# Side-chain changes in a nanobody against Protein C10

The target was Protein C10 from Euthyneura. Its binding site was mostly helical, taking in a stretch from Met45 to Met61, a loop and helix from Pro71 to Arg84, and a patch from Arg101 to Val108.

Target sequence: MMALGKSQFSLADCKVALREILDTYNVPENAARLEEARIASGNDMLKSMQNFFPLATQMQMQVIQRFGFLPDGEGLVQFTKAVRSYEEQDQDVRQLNDQLRSILIPSVNVPYPVSPTVNQNGVS

Starting nanobody (VHH): EVQLVESGGGLVQAGGSLRLFCAASGFTSSIYMDSWLRQAPGKRREWVALINDGFPPIYADSVKDRFTISRDNAKNTVSLQMNSLKPEDTAIYFCARANYTLEGGITKFKIYWGQGTQVTVSS

Modelled complex:
Amino acid sequence: MMALGKSQFSLADCKVALREILDTYNVPENAARLEEARIASGNDMLKSMQNFFPLATQMQMQVIQRFGFLPDGEGLVQFTKAVRSYEEQDQDVRQLNDQLRSILIPSVNVPYPVSPTVNQNGVS
Amino acid sequence: EVQLVESGGGLVQAGGSLRLFCAASGFTSSIYMDSWLRQAPGKRREWVALINDGFPPIYADSVKDRFTISRDNAKNTVSLQMNSLKPEDTAIYFCARANYTLEGGITKFKIYWGQGTQVTVSS
Repeated sequence: MMALGKSQFSLADCKVALREILDTYNVPENAARLEEARIASGNDMLKSMQNFFPLATQMQMQVIQRFGFLPDGEGLVQFTKAVRSYEEQDQDVRQLNDQLRSILIPSVNVPYPVSPTVNQNGVS
Repeated sequence: EVQLVESGGGLVQAGGSLRLFCAASGFTSSIYMDSWLRQAPGKRREWVALINDGFPPIYADSVKDRFTISRDNAKNTVSLQMNSLKPEDTAIYFCARANYTLEGGITKFKIYWGQGTQVTVSS
């Protein structure tokens, strides 16, 4: 069996794949689903990671599948390694990957908690 | 079944260092998003660091440049290197793993928690 999507995955393919992931997030239906997930999480970082991130990653995995990566955790690891390799040598890849990271990483700035809603284990 | 166990906590003087470990067991192949969180007495649990195979680690502003999260997938461990410790870093530190799978196009997602390990930084 051959898991060589990374080795057959060119710099040009990398740029196209990253652009397609970003474009997928901007499809109106997808953008609405992602925004709904963010709102439902209400500045709770764990809820954002639980509700928002899996949805965004599922969309990413559907795209990378078209570039020869398995749509699972191993495929995502191989895709990410390939992107990081190209990011070191190409400014366009770095810019695209920065945009992707900003979408996938929940906000870490919670300057004012709206309510203390993460009290599931009897702590804060 | 599935389990997360933290270790490495203890008492350390301000300016010192500690390394926390989180041993994961019983998890099947999936995408993992691993985090360290902490809770000081009388305060809300706050997120400290996150590591995911899909992107570089991210950190809370309060620990950026002092803490480093890393993951060894072969050993199924997540660690948190804590340098330049301050009294305000005193807390119970928790490891958390978010695990999800794709089943028929539907993402299932669950967070697992460790029991916590105490870190006390004396002045």

Every structure and every effect on binding here was computed, not measured. Residues are numbered sequentially along each chain, with no antibody numbering scheme. Each step was made on the best design so far and compared with it.

## 1. p.Ser35Trp + p.Leu50Phe

The binder's Ser35 in CDR1 only grazed target Met49, while its Leu50 in CDR2 rested against that methionine. Making both aromatic was predicted to be neutral, and the starting design stayed. In a shifted pose, Trp35 met target Met49 but Phe50 had no steady partner, so one contact may simply have replaced another.

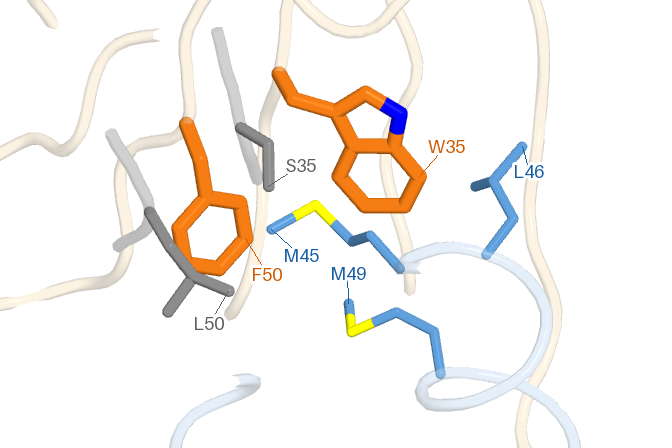
The p.Ser35Trp + p.Leu50Phe changes, with old side chains in gray, new ones in orange, and target Met45, Leu46 and Met49 in blue. Dashes in these pictures mark polar contacts in a single prediction; the text follows the consensus of the predictions, so the two can differ.

## 2. p.Ile31Trp + p.Pro56Tyr

Binder Ile31 in CDR1 touched target Gly73, and binder Pro56 in CDR2 touched target Arg101. The pair was predicted to be tolerated, without benefit, and was not kept. Trp31 spread across target Phe53, Gly73, Leu76 and Val77, and Tyr56 stayed with Arg101. The pose shifted, however, and contacts lost by binder Leu50, Tyr100 and Phe109 may have offset the gain.

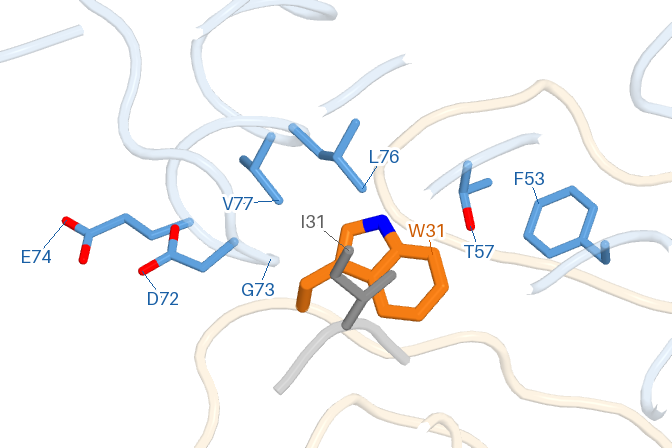
The p.Ile31Trp change among target Phe53, Gly73, Leu76 and Val77.

## 3. p.Ile111Lys

In CDR3, binder Ile111 lay against target Gln50. The lysine variant was expected to be a weaker binder and was dropped. Its complex could not be modelled reliably, so a penalty for putting charge where a nonpolar side chain had sat is only a guess.

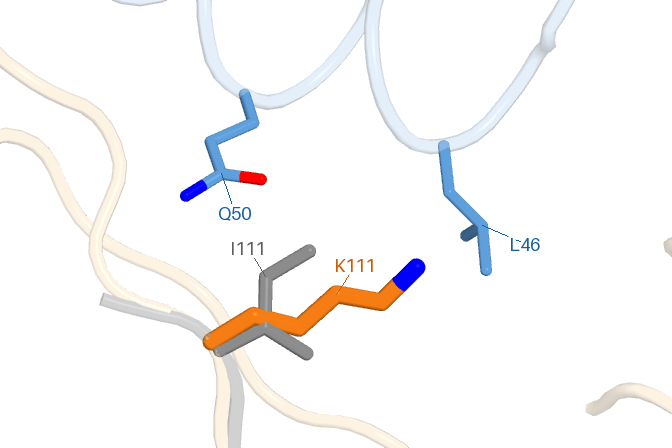
The p.Ile111Lys variant laid onto the earlier pose, beside target Leu46 and Gln50.

## 4. p.Ser35Arg + p.Leu50Ile

This step again replaced binder Ser35, at the fringe of target Met49, and binder Leu50, in direct contact with it. Together the changes were predicted to diminish binding, and neither was retained. No trustworthy pose emerged. Arginine may have suited this nonpolar patch poorly, but its effect could not be separated from that of isoleucine.

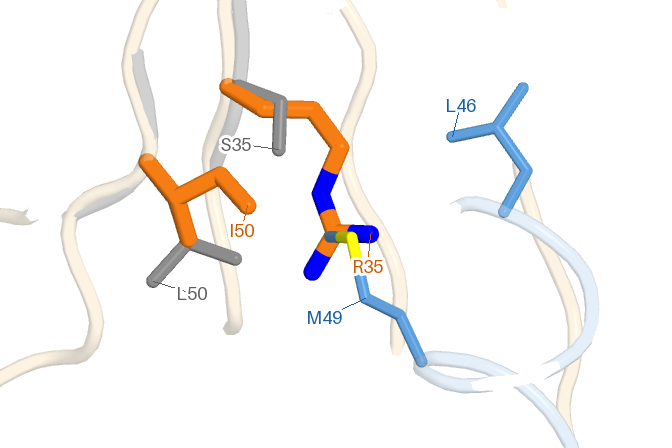
The p.Ser35Arg + p.Leu50Ile variant laid onto the earlier pose, with target Leu46 and Met49.

## 5. p.Phe55Ile + p.Tyr100Ile

Binder Phe55 in CDR2 contacted target Arg101, Leu104 and Ile105 and made a backbone hydrogen bond to Arg84. Binder Tyr100 in CDR3 touched and hydrogen-bonded to target Thr57. Removing both rings was predicted to be neutral, leaving the starting design in place.

Ile55 kept only target Ile105, and Ile100 just brushed target Thr57 and Leu76. New contacts in the shifted pose, including a backbone hydrogen bond from binder Thr107 to target Gln58, may have compensated.

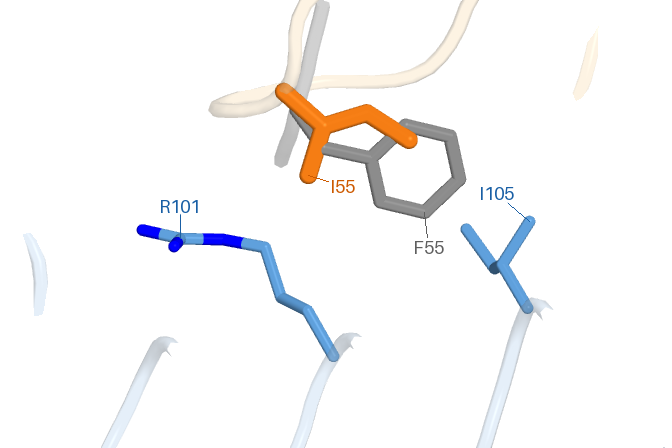
The p.Phe55Ile change near target Arg101 and Ile105, with the old binder laid onto the new pose.

## 6. p.Leu102Lys + p.Thr107Val

In the binder's CDR3, Leu102 leaned on target Met61, while Thr107 contacted target Pro54 and Gln58 and hydrogen-bonded to the latter. This combination was predicted to boost binding and became the best design so far.

The pose shifted, and Lys102 hydrogen-bonded to the backbone of target Pro71. Val107 sat against target Pro54, Thr57 and Gln58, with a backbone hydrogen bond to Gln58. Lysine can reach an exposed loop carbonyl, and valine offers threonine's shape with more nonpolar surface. Either or both could have helped.

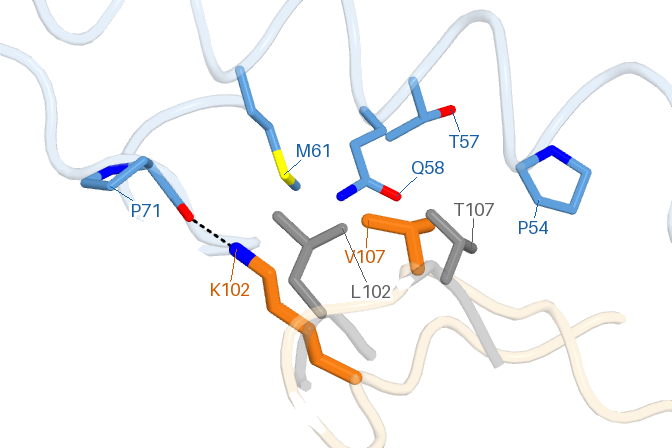
The p.Leu102Lys + p.Thr107Val changes with target Pro54, Thr57, Gln58, Met61 and Pro71.

## 7. p.Ile31Leu

Binder Ile31 now touched target Gly73, Leu76 and Val77. With leucine there, the design was expected to be a much stronger binder, and the change was carried forward.

Leu31 had the same partners. Elsewhere, binder Ser30 gained a hydrogen bond to target Glu74, and binder Phe109 reached target Thr57. Moving the side-chain branch away from the backbone may have let CDR1 settle more snugly, though the contacts only partly explain so large an effect.

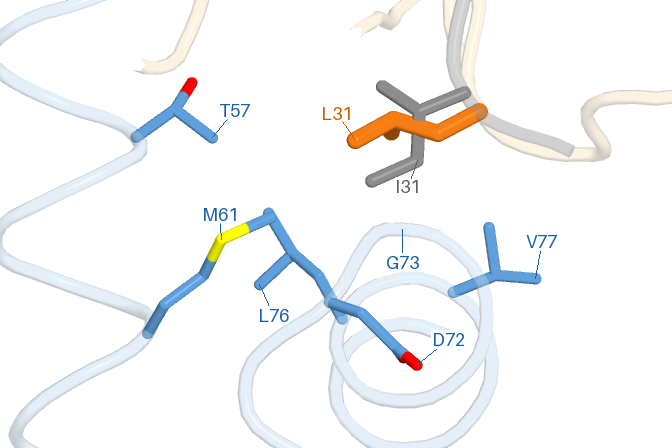
The p.Ile31Leu change beside target Gly73, Leu76 and Val77.

## 8. p.Asp53Trp + p.Val107Phe

Binder Asp53 in CDR2 made a backbone hydrogen bond to target Arg84, and binder Val107 lay against target Pro54, Thr57 and Gln58. The two aromatics were predicted to be severely damaging and were discarded.

Trp53 met target Leu76 and Thr80, and Phe107 met target Met61, but both positions lost their former contacts and backbone hydrogen bonds. Binder Lys102 also let go of target Pro71. Excess bulk was a plausible cause, though neither change was tested alone.

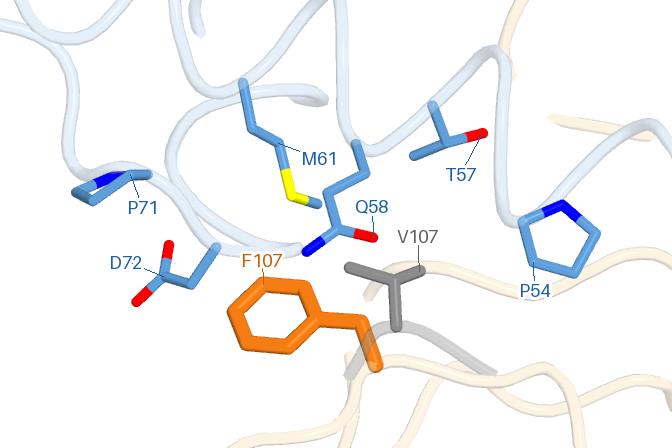
The p.Val107Phe change with target Pro54, Thr57, Gln58, Met61 and Pro71.

## 9. p.Tyr100Phe

Binder Tyr100 rested against target Met61, Asp72 and Gly73. Removing its hydroxyl was predicted to be deleterious, so tyrosine stayed. Phe100 kept the same neighbors, while binder Phe109 lost target Thr57. The contacts gave no clear explanation. Any need for the hydroxyl probably depended on context, since isoleucine had been tolerated here as part of step 5.

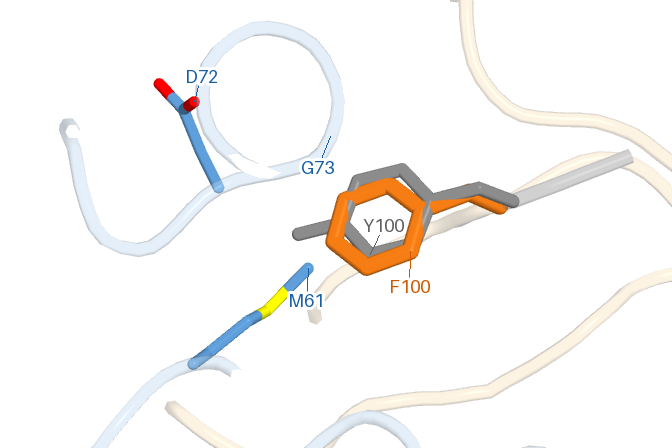
The p.Tyr100Phe change next to target Met61, Asp72 and Gly73.

## 10. p.Ile58Leu

The binder's Ile58, in CDR2, contacted target Ile105. Swapping it for its isomer was predicted to be neutral, and the swap was not adopted. Leu58 touched the same residue, suggesting that branching mattered little here.

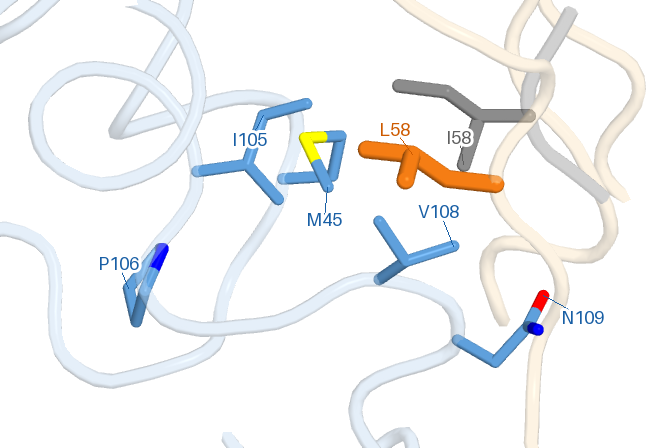
The p.Ile58Leu change near target Met45, Ile105, Pro106 and Val108.

## 11. p.Gly54Leu

Binder Gly54 in CDR2 made a backbone hydrogen bond to target Arg101. Giving it a leucine side chain was predicted to be advantageous, and this became the best design so far.

Leu54 gave up that bond and reached target Leu76, which binder Leu31 released. Binder Asp53 gained contact with target Val77, and binder Ser30 still touched target Glu74 without their hydrogen bond. The added nonpolar contact probably outweighed the lost bonds.

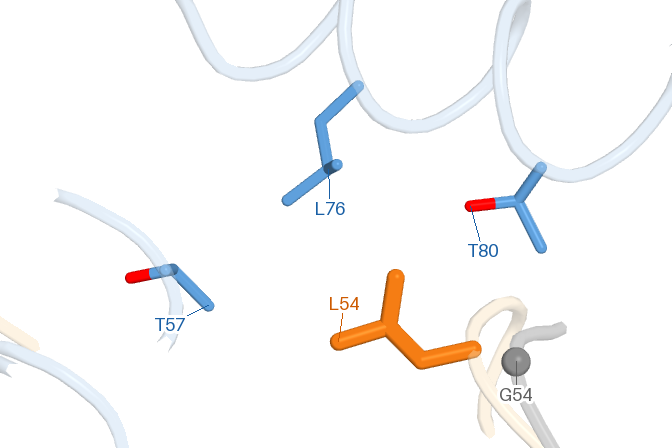
The p.Gly54Leu change with target Thr57, Leu76 and Thr80.

## 12. p.Ile58Leu

In the updated design, binder Ile58 touched target Met45 as well as Ile105. Leucine was again predicted to be tolerated with no gain, and isoleucine remained. Leu58 kept only target Ile105, which suggested that the methionine contact added little.

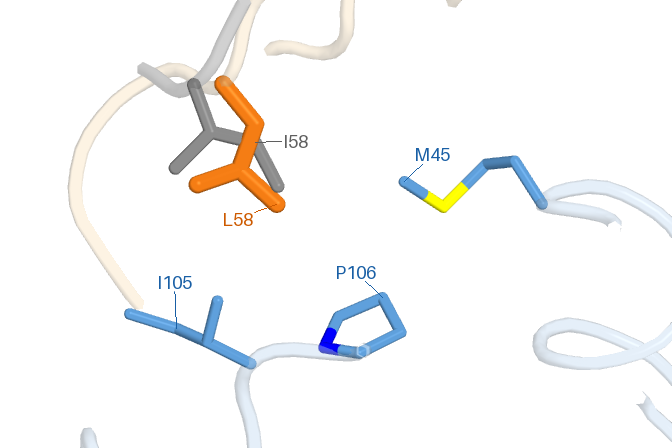
The p.Ile58Leu change beside target Met45, Ile105 and Pro106.

## 13. p.Met33Leu

Binder Met33 in CDR1 sat against target Met49 and Phe53. Predicted binding was essentially unchanged with leucine, so the change was not carried forward. Leu33 held both contacts, and either medium-sized nonpolar side chain seemed able to cover this patch.

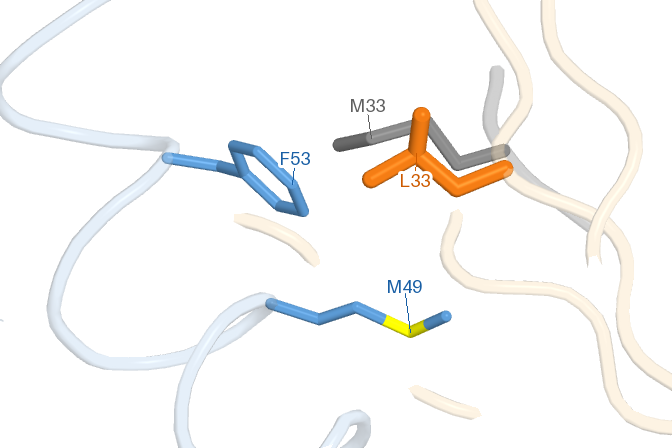
The p.Met33Leu change with target Met49 and Phe53.

## 14. p.Ala98Met + p.Phe109Ile

In the binder's CDR3, Ala98 touched target Met49, and Phe109 spanned target Phe53, Pro54 and Thr57. The double change was predicted to diminish binding and was set aside.

Met98 still met target Met49, but Ile109 reached only Pro54, and binder Tyr100 lost target Met61, Asp72 and Gly73. Crowding at position 98, loss of the ring at 109, or both may have unsettled the loop.

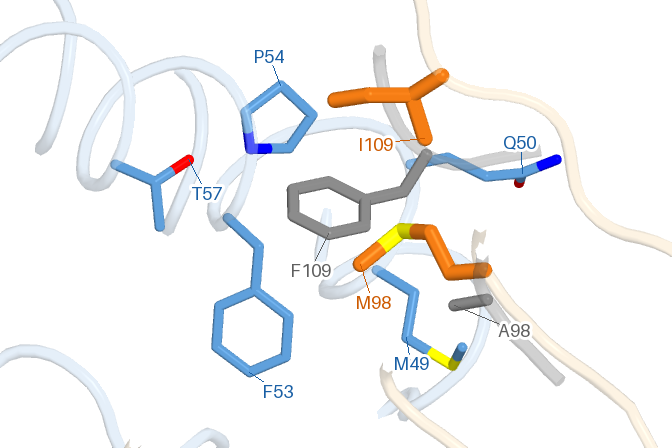
The p.Ala98Met + p.Phe109Ile changes among target Met49, Phe53, Pro54 and Thr57.

## 15. p.Leu31Thr

Binder Leu31 lay against target Gly73 and Val77. The threonine variant was expected to be a far weaker binder, and leucine was retained.

Thr31 touched target Gly73 and hydrogen-bonded to its backbone but no longer reached Val77, and binder Ser30 lost target Glu74. The new bond apparently could not replace leucine's nonpolar reach. Threonine also branches next to the backbone, like the less favored isoleucine.

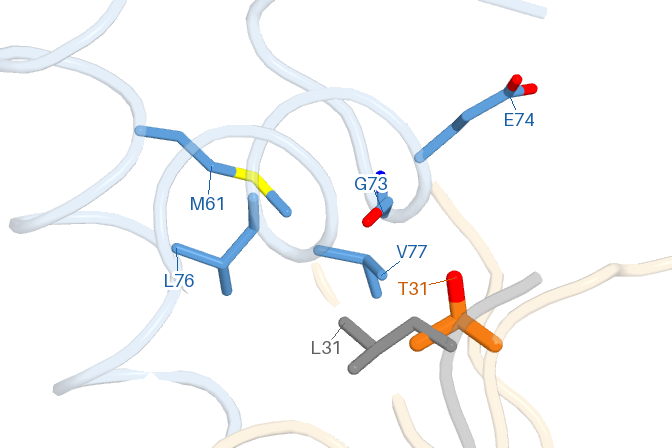
The p.Leu31Thr change near target Gly73, Glu74, Leu76 and Val77.

## The best design and what the target wants

The best design overall came from step 11 and carried p.Ile31Leu + p.Gly54Leu + p.Leu102Lys + p.Thr107Val. It was expected to be a much stronger binder than the start, and its interface was modelled with confidence.

Final sequence: EVQLVESGGGLVQAGGSLRLFCAASGFTSSLYMDSWLRQAPGKRREWVALINDLFPPIYADSVKDRFTISRDNAKNTVSLQMNSLKPEDTAIYFCARANYTKEGGIVKFKIYWGQGTQVTVSS

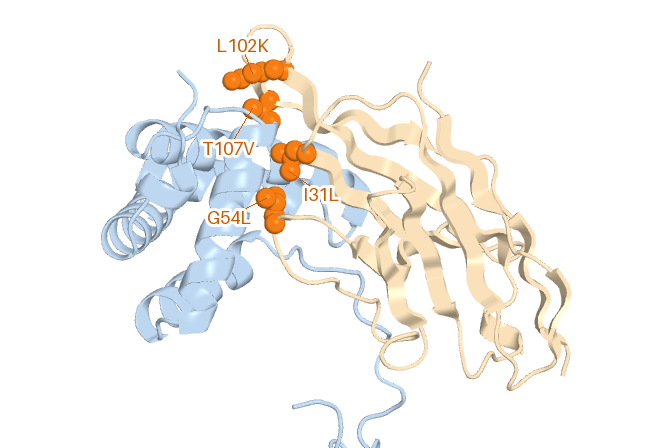
The whole final complex, with the target in pale blue, the binder in pale orange, and side chains that differ from the start as orange spheres.

The predictions favored a largely nonpolar interface of well-fitted side chains. The clearest preference was for leucine at binder position 31, against target Gly73 and Val77, followed by leucine at 54, against target Leu76. In CDR3 they favored Lys102 and Val107 as a pair, reaching the target's Pro71 backbone and its helix around Gln58, along with keeping Tyr100 and the Ala98 and Phe109 combination. Binder positions 33 and 58 accepted leucine as readily as their original residues. The binder's framework Leu37, Trp47 and Trp113 covered target Met45 and Leu46 but were never varied.

The predictions argued against threonine at binder position 31, phenylalanine at 100, lysine at 111, arginine at 35 paired with isoleucine at 50, and large aromatics at 53 and 107 together. No variant that added an aromatic ring improved predicted binding, so fit appeared to matter more to this target than size.